Side-chain changes in a minibinder against a Rhodospirillales nucleotidyl transferase domain

The target was a polymerase nucleotidyl transferase domain-containing protein from Rhodospirillales.

Target sequence: MRATVPPDLLDSVVAFFQPQRVILFGSRARGDDGADSDVDLLVVVDDDTPAEKVTLQAGYESRRSYRKAVDVIPVRDSVFRKKRNIVGTLSFSAAHDGVVVYERS

Starting binder sequence: PPPLRPLSPAERRRQRRNFRRYLEARRRGKGGPMSPREKRRALREFMRFLETNFDVPPEALRELERALERDL

All structures and all effects on binding described here were predicted by computer rather than measured.

Mutation of arginine 26 to methionine, in the binder's first helix, gave a higher predicted affinity than the starting design. The arginine had rested against the target's Tyr60 while carrying its positive charge close to the target's Arg63. Methionine, also long and flexible but uncharged, kept the contact with the ring and probably gained by removing the repulsion. This mutant became the incumbent, the design to be mutated further and used for comparison.

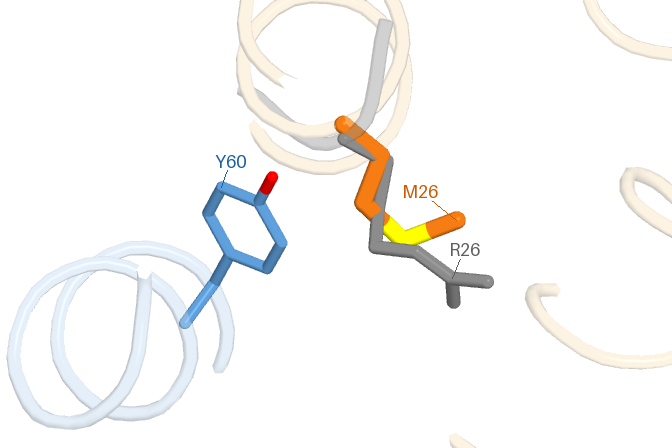
Arginine 26 to methionine beside the target's Tyr60, with the old side chain in gray, the new one in orange and the target in blue. Here and below, any dashes link polar atoms that lie close in one sampled model; the description keeps to bonds found in a majority of the models.

With asparagine 53 changed to aspartate, at the end of the second helix, predicted affinity was far lower. The asparagine had hydrogen-bonded to the backbone of the target's Pro74 and touched Val75, both in a strand. The mutant could not be placed reliably on the target. Proline offers only a carbonyl oxygen for such a bond, so the likely fault was that aspartate, though similar in shape, has no hydrogen to donate.

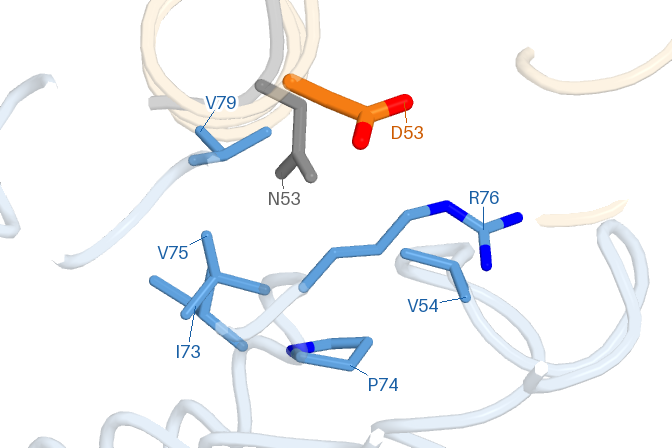
Asparagine 53 to aspartate, with the target's Ile73, Pro74 and Val75.

The mutant with lysine 30 changed to arginine, in the first helix, underperformed the incumbent in silico. Both side chains are positive, and both only grazed the target's Tyr60. The contacts did not explain the loss.

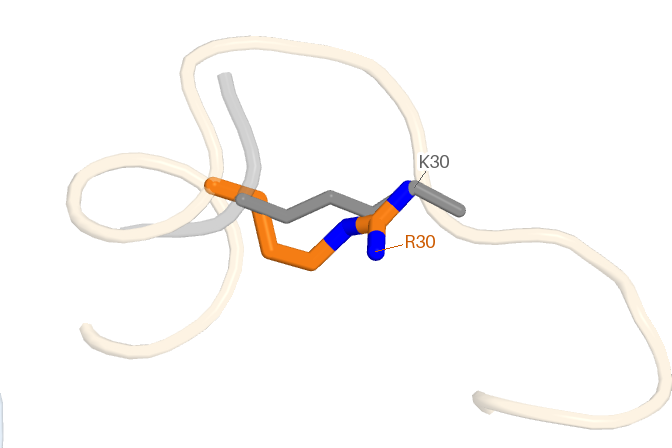
Lysine 30 to arginine, with no target residue near enough to be drawn.

Changing neighbouring glycine 29 to serine was expected to reduce affinity. Glycine had hardly reached the target's Tyr60, whereas serine lay against it and formed a hydrogen bond. The added contact evidently did not pay for itself, perhaps because a side chain here crowded the helix against the ring.

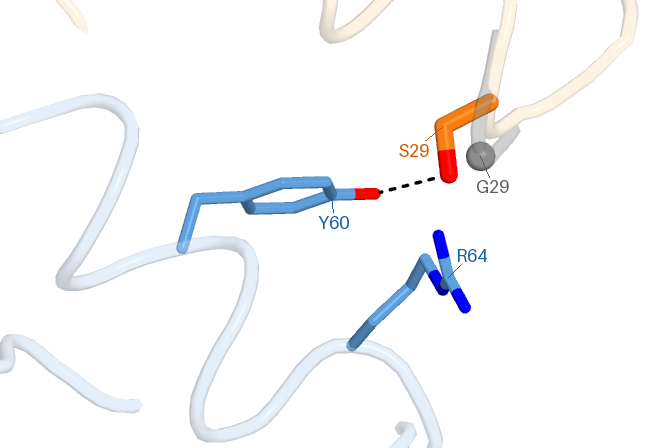
Glycine 29 to serine, with the target's Tyr60 and Arg64.

Predicted affinity was also lower when threonine 52, in the second helix, became histidine. Threonine had nestled against the target's Ile73 and Val75. Histidine left Ile73, kept Val75 and reached Lys83, Leu90 and Ser91, making hydrogen bonds to Lys83 and Ser91. Meanwhile the binder's Arg48 lost its salt bridge to the target's Asp40, and the binder's Glu51 lost its hold on Thr89 and Leu90. The larger ring seemed to win its contacts at its neighbours' expense.

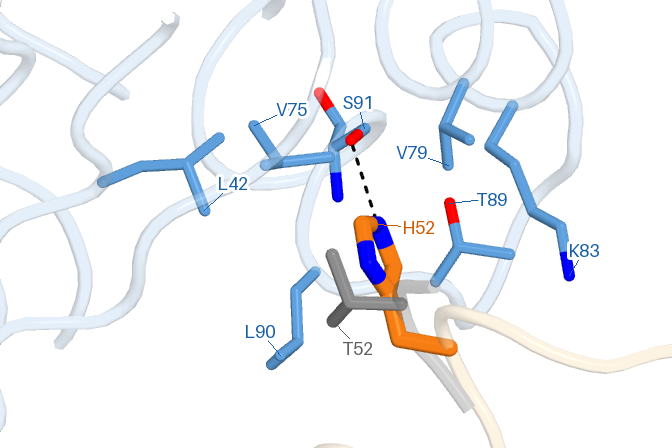
Threonine 52 to histidine among the target's Val75, Lys83, Leu90 and Ser91.

The mutant with phenylalanine 49 changed to tyrosine, in the second helix, outperformed the incumbent in silico. Phenylalanine had lain against the target's Val54, Thr55, Leu56 and Pro74. Tyrosine kept the first three, exchanged Pro74 for Ile73 and hydrogen-bonded to the backbone of Val54. Its hydroxyl probably supplied a polar anchor while the ring still covered the nonpolar surface. Elsewhere, the binder's Pro2 met the target's Ser78, and the binder's Glu45 came near the like-charged Asp40. Tyr49 was carried forward.

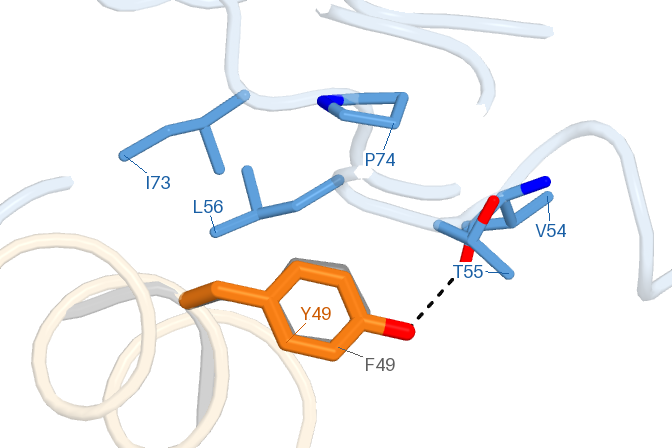
Phenylalanine 49 to tyrosine, with the target's Val54, Thr55, Leu56, Ile73 and Pro74.

Mutation of arginine 41 to tyrosine, earlier in the same helix, was expected to reduce affinity sharply. Arginine had formed a salt bridge with Asp38 in a target loop, and tyrosine found no lasting partner. The binder's Arg48 also parted from the target's Phe25, its Glu51 lost a salt bridge to Lys83, and its Pro2 left Ser78. A neutral ring apparently could not replace a long, positive side chain at this acidic site.

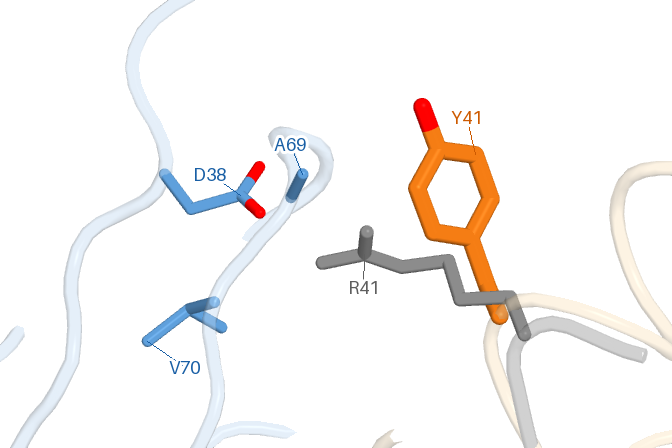
Arginine 41 to tyrosine, with the target's Asp38, Ala69 and Val70.

When asparagine 53 became histidine, the mutant fell far short of the incumbent in silico, and no dependable model of the complex emerged. Histidine can donate a hydrogen bond, so donor chemistry alone seemed insufficient. Its bulkier ring may have been unable to meet the target's Pro74 backbone as the amide had.

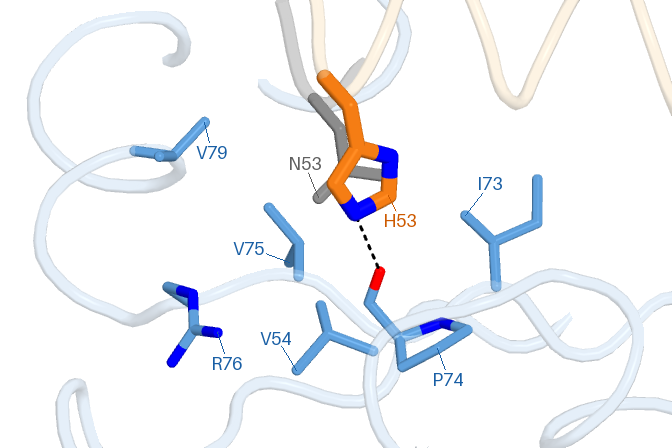
Asparagine 53 to histidine, with the target's Pro74, Val75 and Arg76.

Changing leucine 4 to isoleucine, in the binder's N-terminal loop, left predicted affinity about the same. Both isomers lay against Val79, Lys82 and Lys83 on a target helix, which suggested that this contact was indifferent to where the side chain branched. The incumbent kept its leucine.

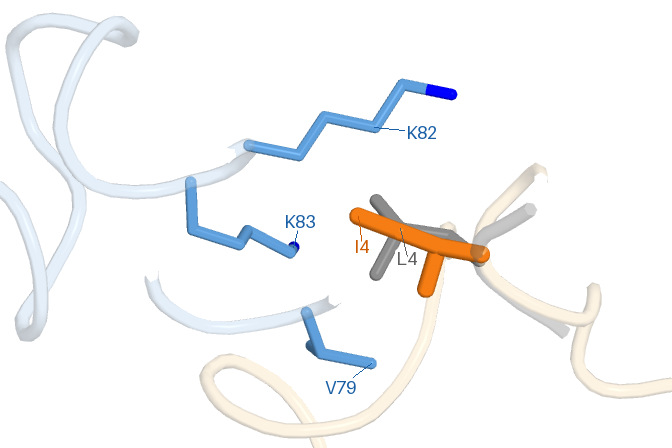
Leucine 4 to isoleucine, with the target's Val79, Lys82 and Lys83.

With tyrosine 22 changed to aspartate, in the first helix, predicted affinity was much lower. Tyrosine had covered the target's Leu56 and Tyr60. Aspartate still touched Leu56 and gained a hydrogen bond to the backbone of Gln57, but lost Tyr60. A small, charged group was probably a poor cover for this largely nonpolar helix face. Farther away, the binder's Asp55 gained salt bridges to the target's Lys82 and Lys83, while the binder's Pro2 and Leu4 lost contacts with Ser78, Val79 and Lys83.

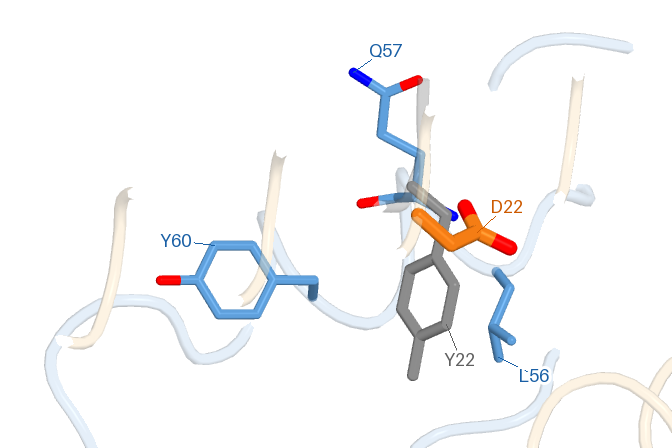
Tyrosine 22 to aspartate, with the target's Leu56, Gln57 and Tyr60.

Replacing asparagine 53 with threonine was expected to reduce affinity greatly, and the binder's placement was again uncertain. Threonine's hydroxyl sits closer to the main chain than asparagine's amide and may have fallen short of the target's Pro74. Together with aspartate and histidine, it suggested that this position needed a donor of just the right reach and shape.

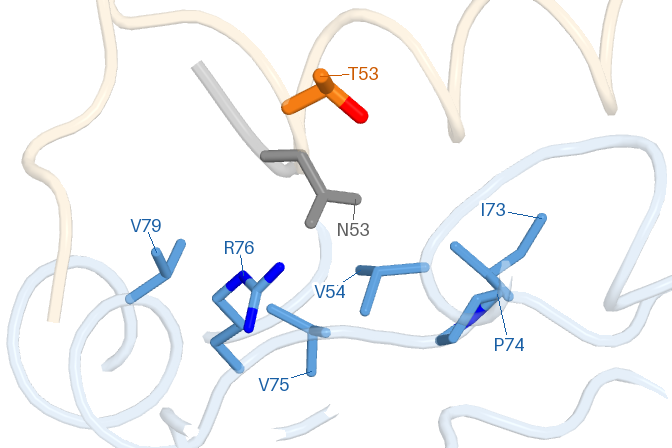
Asparagine 53 to threonine, with the target's Ile73, Pro74 and Val75.

The mutant with glutamate 51 changed to asparagine, in the second helix, underperformed in silico. Glutamate had formed a salt bridge with the target's Lys83, touched Thr89 and hydrogen-bonded to the backbone of Leu90. Asparagine retained only the bond from its own main chain to Lys83. Both length and negative charge probably mattered, although this mutation removed them together.

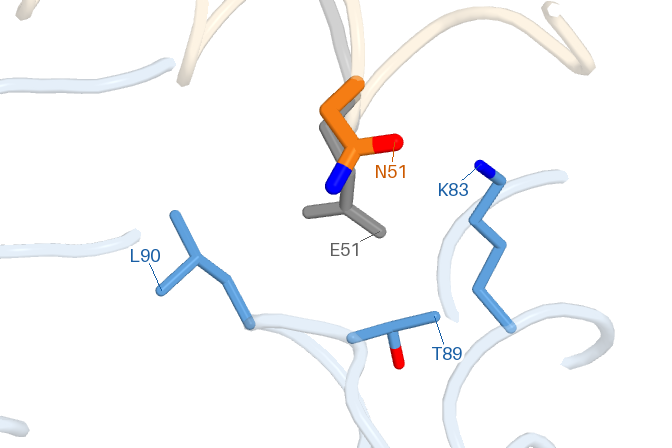
Glutamate 51 to asparagine, with the target's Lys83, Thr89 and Leu90.

Predicted affinity was lower after mutation of alanine 25 to glycine in the first helix. Alanine's methyl group had sat against the target's Tyr60, which glycine scarcely reached, and the binder's Pro2 also left Ser78. The loss could have come from the missing methyl contact, from glycine's tendency to loosen a helix, or from both.

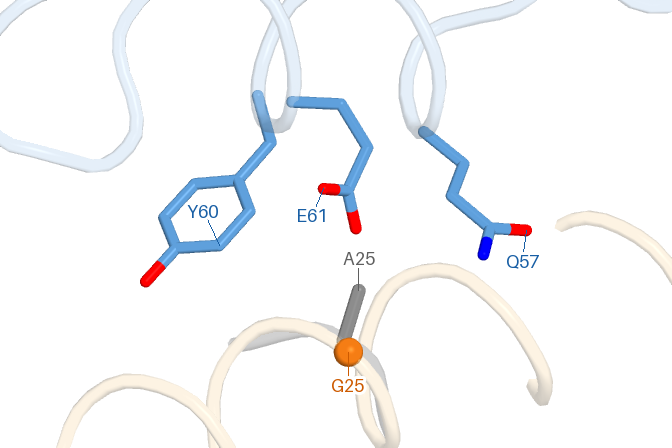
Alanine 25 to glycine, with the target's Gln57, Tyr60 and Glu61.

Changing tyrosine 49 to isoleucine made predicted affinity far lower. Tyrosine had spanned the target's surface from Val54 to Ile73, whereas the mutant had no trustworthy bound arrangement. Phenylalanine had been accommodated without a hydroxyl, so the lost hydrogen bond was unlikely to be the whole cause. The site seemed to need the reach and flat face of an aromatic ring.

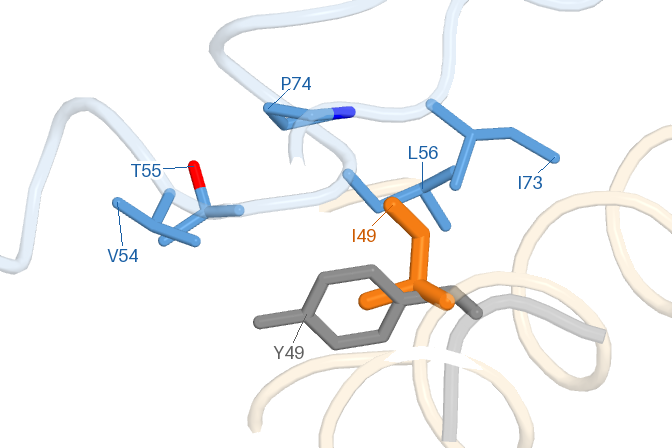
Tyrosine 49 to isoleucine, with the target's Val54, Leu56 and Ile73.

Returning methionine 26 to arginine was expected to reduce affinity. Either residue leaned on the target's Tyr60, and the distant contacts of the binder's Pro2, Leu4 and Asp55 shifted as they had with Asp22. The result agreed with the earlier preference for an uncharged side chain here, although the close approach to the target's Arg63 did not reappear, leaving repulsion only a tentative explanation.

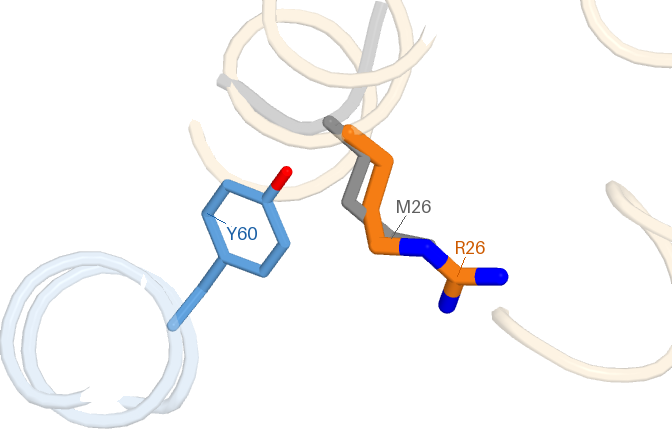
Methionine 26 to arginine, with the target's Tyr60.

Mutation of glutamate 45 to glutamine, in the second helix, was expected to enhance affinity. Glutamate had pressed against the target's Asp71, with its negative charge near both that residue and Asp40. Glutamine kept the Asp71 contact with nearly the same shape and no charge, which probably relieved the repulsion. The binder's Asp55 gained salt bridges to the target's Lys82 and Lys83 as Pro2 and Leu4 lost contacts, but the same exchange had accompanied poorer mutants and was unlikely to explain the gain. This mutant became the incumbent.

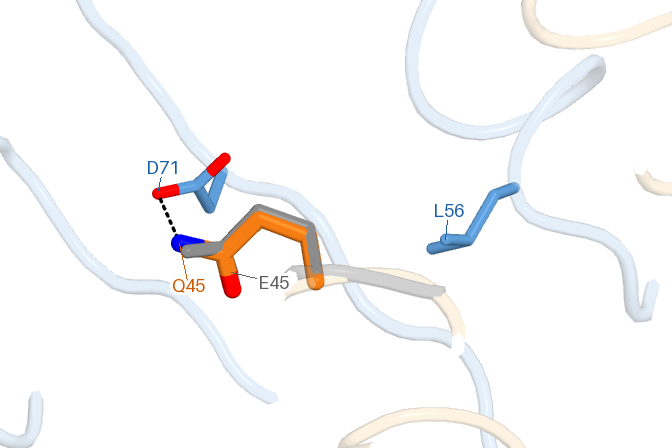
Glutamate 45 to glutamine, with the target's Leu56 and Asp71.

With threonine 52 changed to valine, the mutant performed about as well as the incumbent in silico. Valine preserved the contacts with the target's Ile73 and Val75 and added Leu42 and Leu90, without a clear benefit. Set beside histidine, this suggested that compact size mattered more here than the hydroxyl did. Threonine was retained.

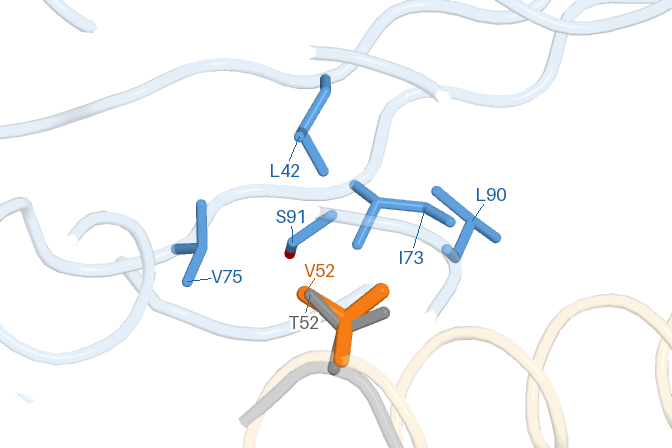
Threonine 52 to valine among the target's Leu42, Ile73, Val75 and Leu90.

Changing arginine 41 to glutamate lowered predicted affinity. In the incumbent, arginine formed salt bridges with the target's Asp38 and Asp71; glutamate gave these up and put a like charge beside Asp38. Both substitutions at this position pointed to a need for positive charge, but charge did not explain why neutral tyrosine had cost more in an earlier incumbent.

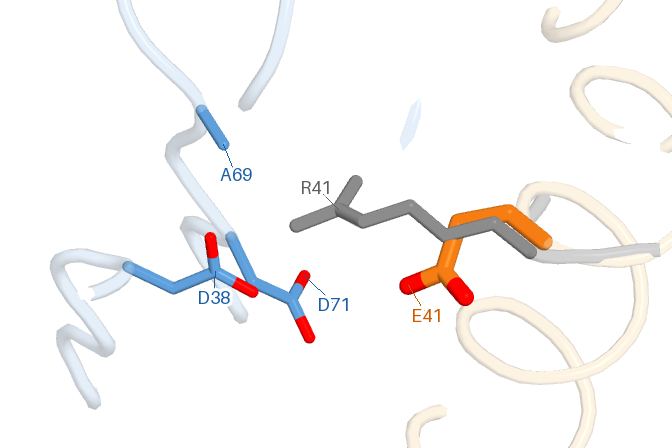
Arginine 41 to glutamate, with the target's Asp38, Ala69 and Asp71.

The mutant with phenylalanine 54 changed to arginine, in the loop after the second helix, underperformed the incumbent in silico. Both residues hydrogen-bonded to the target's Lys83 through their main chain. Elsewhere, the binder's Tyr22 gained contact with the target's Gln57, but Ala25 left Tyr60, Arg48 left Leu90, and Glu51 lost its salt bridge to Lys83. The effect seemed indirect, perhaps because phenylalanine had helped to hold the binder's own shape.

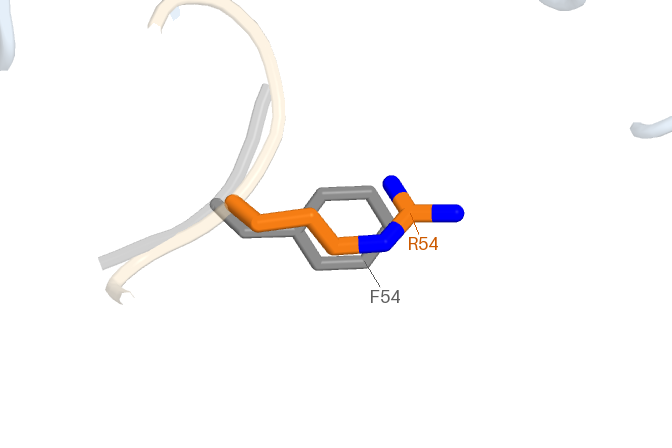
Phenylalanine 54 to arginine, with no target residue within drawing range.

The best design overall combined arginine 26 to methionine, phenylalanine 49 to tyrosine and glutamate 45 to glutamine. Its predicted affinity was far higher than that of the starting design, and its interface was modelled with confidence.

Final binder sequence: PPPLRPLSPAERRRQRRNFRRYLEAMRRGKGGPMSPREKRRALRQFMRYLETNFDVPPEALRELERALERDL

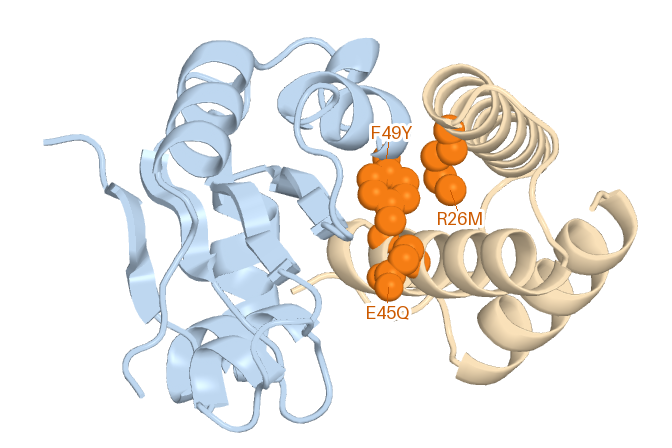
The whole final complex, with the target in pale blue, the binder in pale orange and the side chains that differ from the start as orange spheres.

The predictions favored a binder anchored by its second helix. Position 53 needed asparagine against the target's Pro74 backbone, and aspartate, histidine and threonine were all very costly. Position 49 needed an aromatic ring, preferably tyrosine with its bond to the target's Val54, while position 52 suited a compact threonine or valine better than histidine. Facing the target's acidic patch of Asp38, Asp40 and Asp71, the predictions favored arginine at 41 and neutral glutamine at 45, with glutamate to be avoided at both. Arg48 also paired with this patch, though it was never varied. Facing the target's Lys83, they favored glutamate at 51, with phenylalanine retained nearby at 54.

On the first helix, the predictions favored covering the target's Leu56 and Tyr60 with uncharged side chains: tyrosine at 22, alanine at 25 and methionine at 26, with glycine left at 29. They disfavored charge on that face, and they did not reward extra hydrogen bonds that came at the cost of existing contacts.